# Antibody Fv variants at the surface of the integron cassette protein Hfx-Cass5

The starting design was an antibody Fv modelled against an Hfx-Cass5 domain-containing integron cassette protein from Gammaproteobacteria. Nothing was tested at the bench, so all structures and all changes in binding are computational predictions.

Target sequence: MEIEEISKVEILDNEEMHIVLASGGKPGYQMIYREASEVYWDNERKSFKAPAPRKWSYADWFHHIVKVTHSCSIKLVLVNSTQWVNVPSEVKAGICAK

Starting Fv: VH: EVQLQQSGPELVKPGASVKMSCKASGYTNTFSFIHWVKQKPGQGLEWIGYIYTDETLIKYNEKFKGKATLTSDKSSSTAYMELSSLTSEDSAVYYCARRLNLNYWGQGTLVTVSA VL: DIVMTQSPATLSVTPGDRVSLSCRASQSVGDKLHWYRQKSHESPRLLIKYASELESGIPSRFSGSGSGSDFTLSINSVEPEDVGVYYCQNPNVDLYTFGSGTKLEIK

Structure prediction before any mutation:
């Protein structure tokens, strides 16, 4: 199980949610899409992403990416230094709630 | 490329409600932010709020809570705004706009509140 | 709440002039400031994102600068089609705020 600290949670101008890794990731993350999971690695942004889900909130979008990466032996963790960019306060609250 | 088509002008009496529409066409993205912006005649722009498609996120400027209600219908790619308890202060052009950066704007809906 | 104050309120120019429009935020907003132009009887149009990034399709005579609380939109050679009202905006996803506007007129 690889532990990856999240440096940033970002909603881009194209409205995709990106979960950026503090480590900058690993080369093998390019192959994550081979899981039947619809999660991809963006090597330029050093982030995990997914295509726009059909009827999902941004909190559901975040948890989907976390669940799929966990099934690929990658544990994404939020830390106190995690930055939140263009993320509405209600979305952040929903992501951080259990 | 996205085009936003807004419903036609409304002439309404004080105390009534009005519901206007903003239909998106010319795109394939099933999710987007739709903003609503008020402009009184000869005045500036005032942000009302936004809705994220299928109502999974709705945000209001505090000034418009209780005045404006945002809804949407994903199957028709249409967003709606309802204004309640109308007064002369609600007479304005109301724009919808799309994306986080309000890149695409509708043509506006004129609402006139007249006794 | 952030108040966006634009100056001057009205600016009368001759085609070909270089002009600068000012926007001041009541608090620091970093680079989170956009510029829009609204021509008479038209919807606003996004010109500049994040203080200095030119929106696709906008002529290169438009530029933006500044950070924090003081921002400037520049037009290096005004054309007659640039007549309209210019608005700055702080695109905070919890509360979008527009500035008071600067009306640009041709003499």
């Amino acid at each position: 199980m690889e532990i990856e600290e999240i440096s940033k949670v970002e909603i881009l101008d194209n409205e995709e949610m990106h979960i950026v890794l503090a480590s900058g990731g690993k080369p093998g993350y390019q192959m994550i899409y081979r899981e039947a999971s619809e999660v991809y690695w963006d090597n330029e942004r050093k982030s995990f992403k997914a295509p726009a889900p059909r009827k999902w909130s941004y909190a559901d979008w975040f948890h989907h990416i976390v669940k799929v990466t966990h099934s690929c032996s990658i544990k994404l963790v939020l830390v106190n230094s995690t930055q939140w960019v263009n993320v509405p306060s209600e979305v952040k609250a929903g992501i951080c709630a259990k | 490329e996205v085009q936003l088509q807004q419903s036609g002008p409304e002439l309404v009496k004080p105390g009534a409600s009005v519901k206007m529409s903003c239909k998106a066409s010319g795109y394939t993205n099933t999710f987007s932010f739709i903003h609503w912006v008020k402009q009184k005649p000869g005045q500036g722009l005032e942000w009302i709020g936004y809705i994220y498609t299928d109502e999974t996120l709705i945000k209001y400027n505090e000034k418009f809570k209780g005045k404006a209600t945002l809804t949407s219908d994903k199957s028709s790619s249409t967003a709606y705004m309802e204004l309640s308890s109308l007064t002369s202060e609600d007479s304005a052009v109301y724009y919808c706009a799309r994306r986080l950066n309000l890149n695409y704007w509708g043509q506006g809906t004129l609402v006139t509140v007249s006794a | 709440d952030i108040v966006m104050t634009q100056s001057p309120a009205t600016l009368s120019v001759t085609p070909g002039d270089r002009v600068s429009l000012s926007c001041r935020a009541s608090q620091s907003v970093g680079d989170k400031l956009h510029w829009y132009r609204q021509k008479s009887h038209e919807s606003p149009r996004l010109l500049i994102k994040y203080a200095s990034e030119l929106e696709s399709g906008i002529p290169s005579r438009f530029s933006g600068s500044g950070s924090g609380s003081d921002f400037t939109l520049s037009i290096n050679s005004v054309e007659p089609e640039d007549v309209g009202v210019y608005y700055c905006q702080n695109p905070n996803v919890d509360l979008y705020t527009f500035g008071s506007g600067t009306k640009l007129e041709i003499k």

Antibody residues are marked HC (heavy chain) or LC (light chain) and numbered sequentially along each chain. Unmarked residues belong to the target.

The Fv lay across an acidic stretch containing Asp13 and Glu15. In CDR-H1, HC Ser32 hydrogen-bonded to Glu15, HC Phe33 packed against Glu15 and Tyr58, and HC Phe31 rested on Arg54. In CDR-H3, HC Leu100 covered Ile11 and Glu15, and HC Arg99 bonded to the Asn14 backbone. Asp13 was held by HC Asn101, LC Tyr50 and LC Lys49.

A second patch ran from Asn86 to Val91. Here HC Leu57 and LC Val93 flanked Pro88, HC Lys59 formed a salt bridge with Glu90, and LC Lys32 and LC Asp94 bonded to Asn86 and Ser89, respectively. Each variant was built on and compared with the reference, the best design up to that point.

## CDR-H1 and the surrounding loops

Variant 1 combined HC Phe31Ser, HC Thr56Asn and HC Leu57Ile, and was a far poorer predicted binder. It could not be placed reliably on the target, so only the old contacts offer clues. Serine lacks the ring that had lain against Arg54, and isoleucine, which branches closer to the backbone than leucine, may have fitted Pro88 and Val91 less well. HC Thr56 had only grazed Trp56 and Ser57.

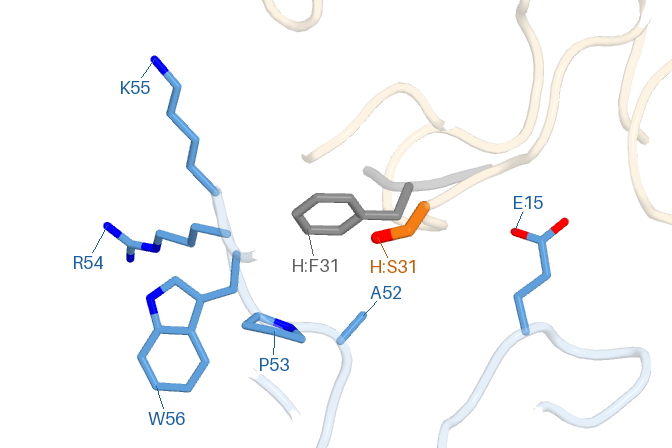
HC Phe31Ser near Pro53, Arg54 and Lys55, with the variant overlaid on the reference pose, the old side chain in gray, the new one in orange and target residues in blue. These views use one predicted model apiece and draw its polar contacts as dashes; some don't hold up in repeat predictions, and the text doesn't count them.

With HC Ser32Lys, HC Phe33Lys and HC Tyr50Phe in variant 2, predicted affinity fell steeply and the pose became uncertain. Lysines might seem suited to Glu15, but they replaced a short hydrogen-bonding group and an aromatic packing surface, which charge alone may not make up for. HC Tyr50, which lost its hydroxyl, had made only slight contact with Pro88.

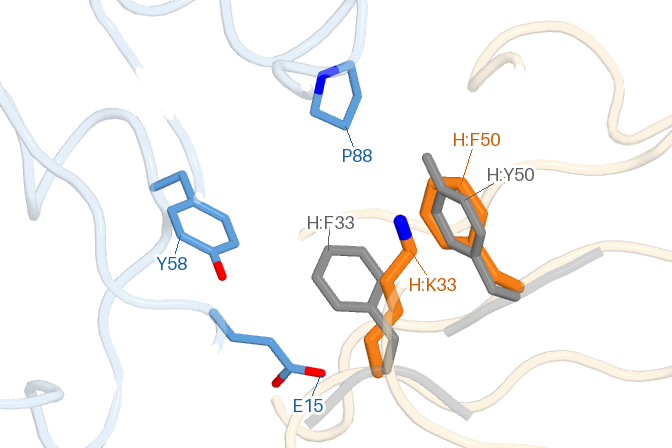
HC Phe33Lys and HC Tyr50Phe with Glu15, Tyr58 and Pro88, superimposed on the reference pose.

Variant 3 carried HC Thr56Asn, LC Pro91Gly and LC Val93Pro, and ranked far lower, with no dependable binding mode. LC Val93 had packed along Asn86, Val87 and Pro88, whereas LC Pro91 had no stable contact. Removing one proline and adding another could have reshaped CDR-L3 and disturbed that packing.

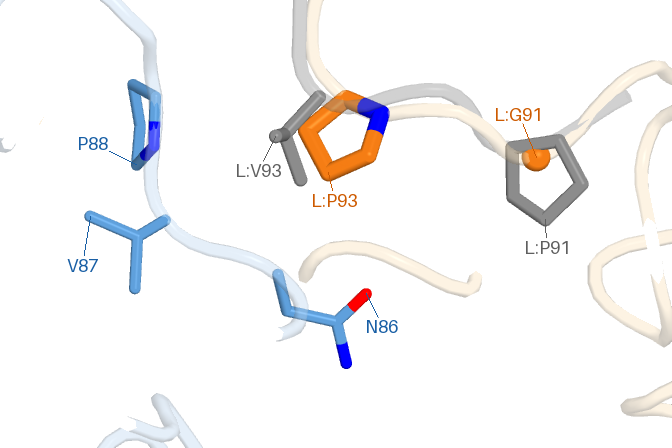
LC Val93Pro and LC Pro91Gly beside Asn86, Val87 and Pro88, overlaid on the reference pose.

## Around Asp13, Glu15 and Ser89

HC Asn29Tyr, HC Asp54Gln, HC Leu100Val and LC Tyr50His made the modelled interaction much weaker in variant 4. No pose was well defined. The shorter valine may have fallen short of Ile11 and Glu15, and histidine may not have reproduced the tyrosine's hydrogen bond to Asp13. HC Asn29 and HC Asp54 had made little or no contact.

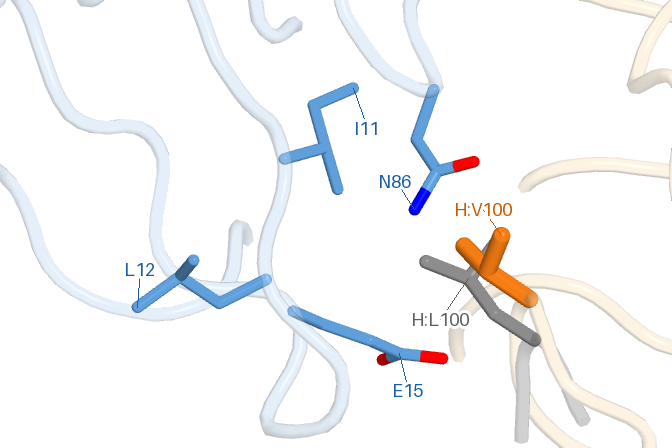
HC Leu100Val with Ile11, Leu12, Glu15 and Asn86.

Predicted affinity was much lower for variant 5, comprising HC Phe31Gln, HC Thr56Gln, LC Tyr50His and LC Asp94Ser. Its placement was unresolved. The edits put at risk the packing on Arg54, the bond to Asp13, and the bonds from LC Asp94 to the side chain and backbone of Ser89. Any relief from removing a negative charge near Glu90 was apparently insufficient.

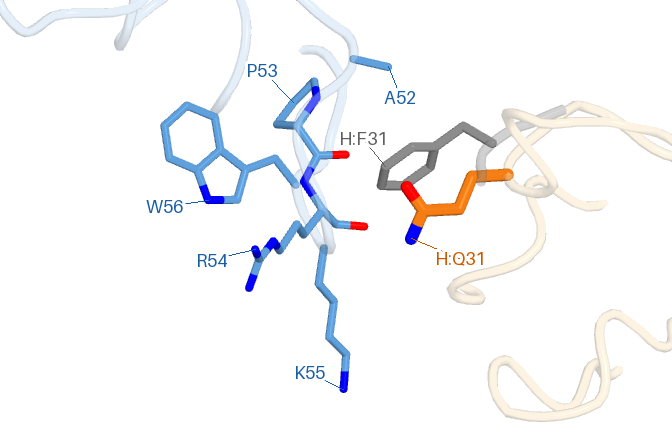
HC Phe31Gln near Pro53, Arg54 and Trp56, superimposed on the reference pose.

Variant 6, with HC Ser32Gln alone, ranked lower and gave no trustworthy pose. Glutamine can donate a hydrogen bond as serine does, but it is considerably longer. The result suggested that, in this arrangement, the space beside Glu15 suited a short donor.

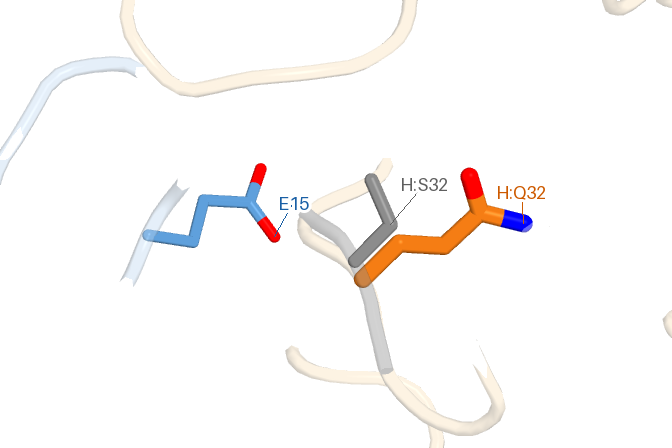
HC Ser32Gln beside Glu15, overlaid on the reference pose.

In variant 7, HC Phe33Leu, HC Thr56Lys and LC Asp94Gly gave a much poorer predicted binder. The model did not settle on a complex. Leucine offers less flat surface to Glu15 and Tyr58 than phenylalanine, and glycine has no side chain to bond with Ser89, so either loss could have contributed. The starting design remained the reference.

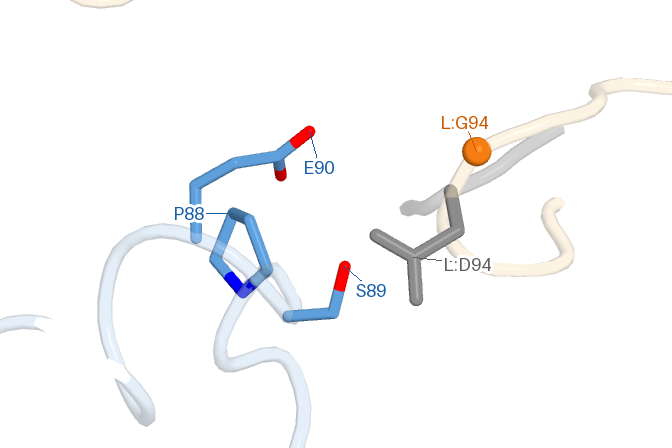
LC Asp94Gly with Pro88, Ser89 and Glu90, superimposed on the reference pose.

## CDR-H1 and CDR-H2 near Pro53 and Tyr58

Variant 8 introduced HC Phe33Trp, HC Ile34Thr, HC Asp54Ser and HC Glu55Ser, and predicted affinity rose. The larger ring of HC Trp33 kept the packing on Glu15 and lay against Pro88 in place of Tyr58. Whereas HC Asp54 had only brushed Arg54 and Lys55, HC Ser54 bonded to the Pro53 backbone and packed against Arg54. HC positions 34 and 55 made no stable contact before or after, although shedding acidic residues may have eased the approach to an acidic surface. The individual effects were not separated, and all four edits passed into the new reference.

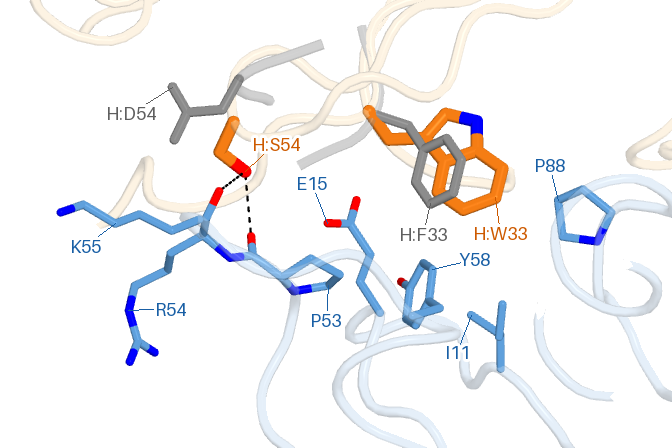
HC Phe33Trp and HC Asp54Ser with Glu15, Pro53, Arg54, Tyr58 and Pro88.

The single edit HC Tyr52Met strengthened the modelled interaction in variant 9. In the reference the tyrosine had rested on Pro53, whereas the methionine packed against Tyr58. HC Trp33 gained packing on Ile11, a hydrogen bond to Tyr58 and a bond from its backbone to Glu15, while HC Ser54 lost its packing on Arg54. The slimmer, flexible methionine probably let the tryptophan seat more closely. This variant became the reference.

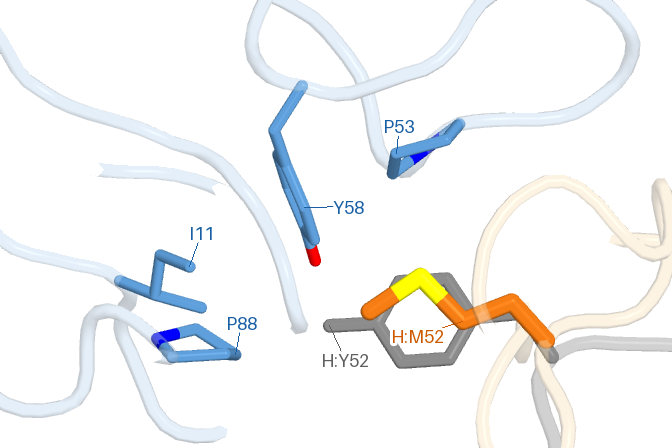
HC Tyr52Met among Ile11, Pro53, Tyr58 and Pro88.

Variant 10, with HC Asn29Ser, HC Ser32Ala and HC Leu57Arg, was a poorer predicted binder. Alanine kept the backbone bond to Glu15 but lacked the hydroxyl for the side-chain bond. Arginine gave up the leucine's packing on Pro88 and Glu90 and, despite its charge, only skimmed Glu90 and Ser57. HC position 29 lost a marginal contact with Arg54. Elsewhere, HC Leu100 gained packing on Leu12 and Asp13, but HC Trp33, HC Thr56 and HC Lys59 lost theirs on Ile11, Ser57 and Glu90, respectively. The edits were not kept.

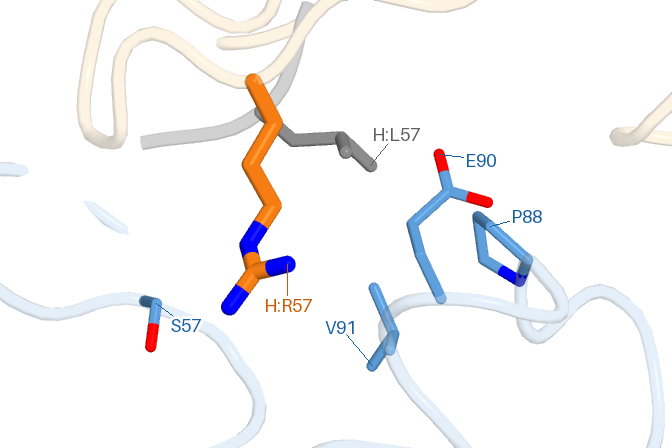
HC Leu57Arg with Ser57, Pro88, Glu90 and Val91.

## CDR-H3 and CDR-H2 along Ile11 to Glu15

HC Leu100Gln alone, in variant 11, left predicted affinity essentially unchanged. The leucine had packed on Ile11 and Asn86. In a shifted pose, the glutamine bonded to Asn86 and the backbones of Ile11 and Leu12, packed on Leu12, Asp13 and Asn86, and bonded to Asp13 through its own backbone. HC Met52 gained contact with Glu15. HC Trp33 moved to the Leu12 backbone and Asp13, losing its bonds to Glu15 and Tyr58 and its packing on Glu15. Gains and losses appeared to cancel, and the reference stood.

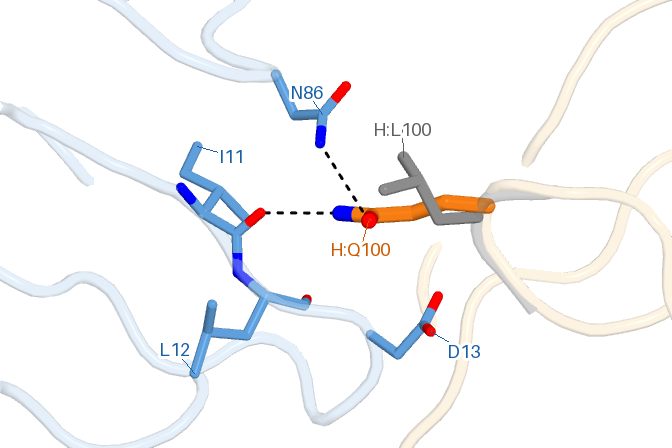
HC Leu100Gln with Ile11, Leu12, Asp13 and Asn86, with the earlier binder overlaid on the new pose.

Variant 12 joined HC Leu100Gln to HC Thr53Ser and HC Thr56Asn, and ranked higher. The pose shifted again, with the same contacts for HC Gln100 and the same exchanges at HC Trp33 and HC Met52. HC Ser53 now bonded to Glu15 through its backbone, where threonine had made no stable contact, while HC Asn56 gave up the threonine's packing on Ser57. Since the glutamine alone was neutral, the gain seemed to require one or both CDR-H2 edits, perhaps because they let that loop close around Glu15. All three were carried into the reference.

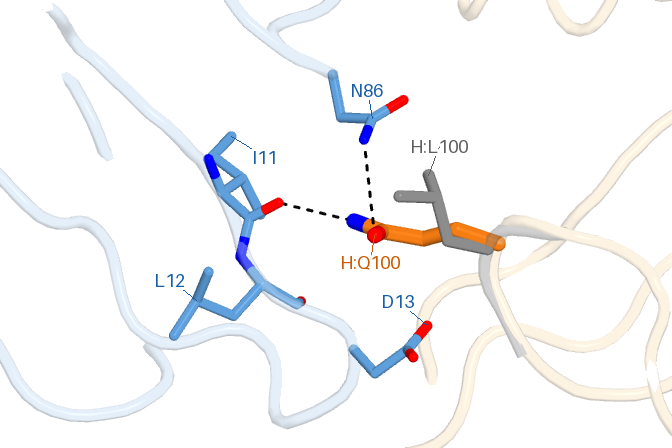
HC Leu100Gln beside Ile11, Leu12, Asp13 and Asn86, with the earlier binder superimposed on this variant's pose.

## CDR-H2 and CDR-L3 around Pro88

For variant 13, carrying HC Phe31Leu, HC Leu57Trp, HC Ile58Met and LC Tyr96Leu, predicted affinity was far lower. HC Trp57 packed on Pro88 and Val91, whereas the leucine had bridged Pro88 and Tyr58. HC Ser54 exchanged its bond to the Pro53 backbone for one to Glu15. HC position 31 and LC position 96 lost faint contacts with Asp13 and Asn86, respectively, and HC position 58 stayed out of contact. These modest changes did not readily explain so large a fall.

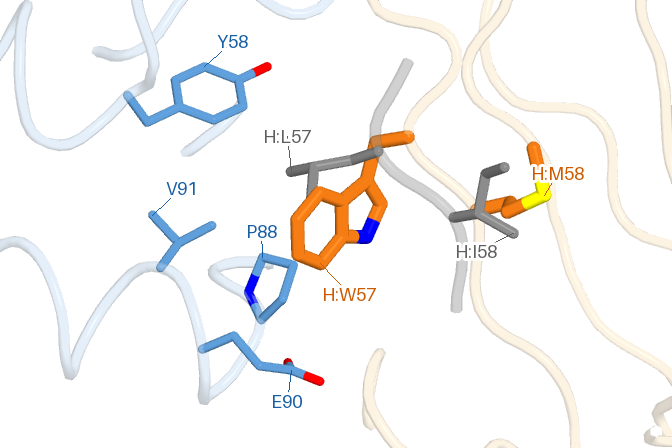
HC Leu57Trp and HC Ile58Met with Tyr58, Pro88, Glu90 and Val91.

The modelled interaction became much weaker with HC Trp33Tyr, HC Ser55Asn, HC Ile58Phe and LC Asp94Asn in variant 14, which had no reliable pose. Tyrosine lacks the indole NH that probably supplied the bond to the Leu12 backbone. In the reference, HC Ser55 sat against Pro53 and bonded to Glu15 through both side chain and backbone, a niche that asparagine may have crowded. The LC edit could also have altered the bonds to Ser89, while HC Ile58 had no stable contact to lose.

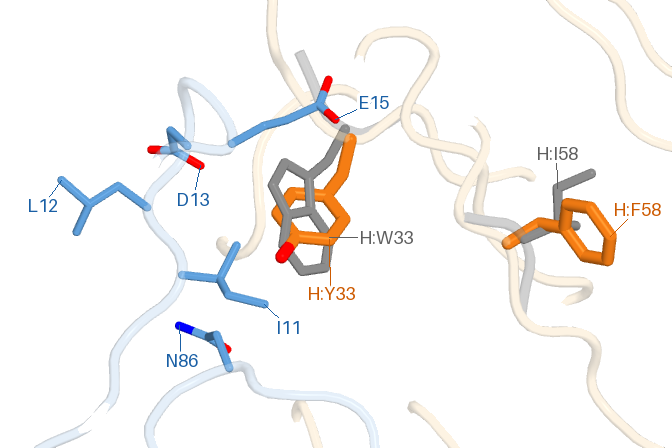
HC Trp33Tyr and HC Ile58Phe with Leu12, Asp13 and Glu15, overlaid on the reference pose.

Variant 15 contained HC Phe31Met, HC Met52Ile, HC Ser55Asp and LC Val93Ser, and ranked far lower. Its position on the target was uncertain. Aspartate would put a negative charge where serine had bonded to Glu15, and the stiffer isoleucine might not follow methionine's path over Glu15 and Tyr58. Serine would also offer less nonpolar surface than LC Val93 along Asn86 to Pro88. HC Phe31 had scarcely reached Asp13.

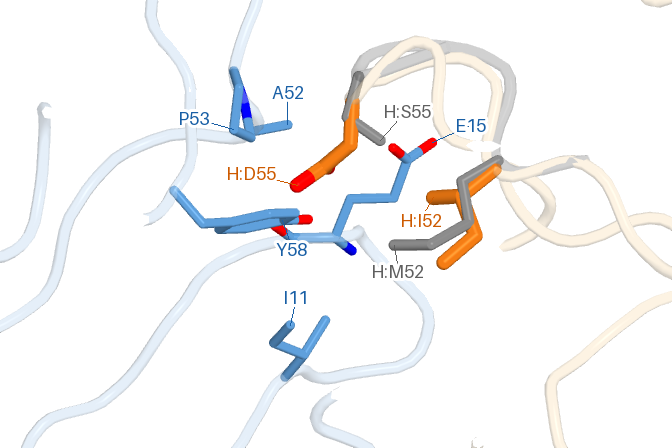
HC Ser55Asp and HC Met52Ile with Glu15, Pro53 and Tyr58, superimposed on the reference pose.

## What the target favors

Variant 12 was the best design overall, a far better predicted binder than the start, with a confidently modelled interface. It retained HC Phe33Trp, Ile34Thr, Tyr52Met, Thr53Ser, Asp54Ser, Glu55Ser, Thr56Asn and Leu100Gln, and its light chain was unchanged.

Final Fv: VH: EVQLQQSGPELVKPGASVKMSCKASGYTNTFSWTHWVKQKPGQGLEWIGYIMSSSNLIKYNEKFKGKATLTSDKSSSTAYMELSSLTSEDSAVYYCARRQNLNYWGQGTLVTVSA VL: DIVMTQSPATLSVTPGDRVSLSCRASQSVGDKLHWYRQKSHESPRLLIKYASELESGIPSRFSGSGSGSDFTLSINSVEPEDVGVYYCQNPNVDLYTFGSGTKLEIK

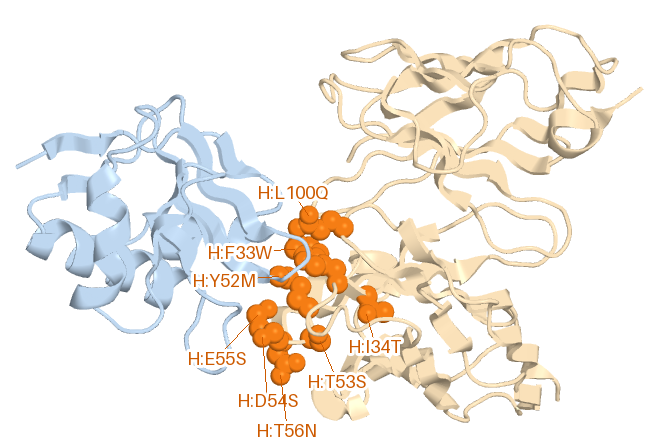
The whole final complex, with the target in pale blue, the binder in pale orange and side chains that differ from the start as orange spheres.

The predictions favored small, neutral residues at HC positions 53 to 55, where a run of serines presented backbone and hydroxyl groups to Glu15 and Pro53. They favored flexible methionine at HC position 52, against Glu15 and Tyr58, and tryptophan at HC position 33, which combined packing on Asp13 with a bond to the Leu12 backbone. Glutamine at HC position 100 engaged Ile11 to Asp13 and Asn86, but ranked higher only alongside the CDR-H2 edits. On the second patch, the best design kept medium-sized aliphatic residues at HC position 57 and LC position 93 around Pro88, HC Lys59 paired with Glu90, and LC Asp94 bonded to Ser89.

The predictions argued against replacing HC Ser32, most directly with the longer glutamine. They also disfavored variants that put smaller side chains at HC position 33, arginine or tryptophan at HC position 57, or an acid beside Glu15, and those that replaced LC Val93 or LC Asp94, although these edits were only seen in combinations. Variants that added positive charge all ranked lower, which suggested that close fit and well-placed hydrogen bonds mattered more on this surface than opposite charge alone.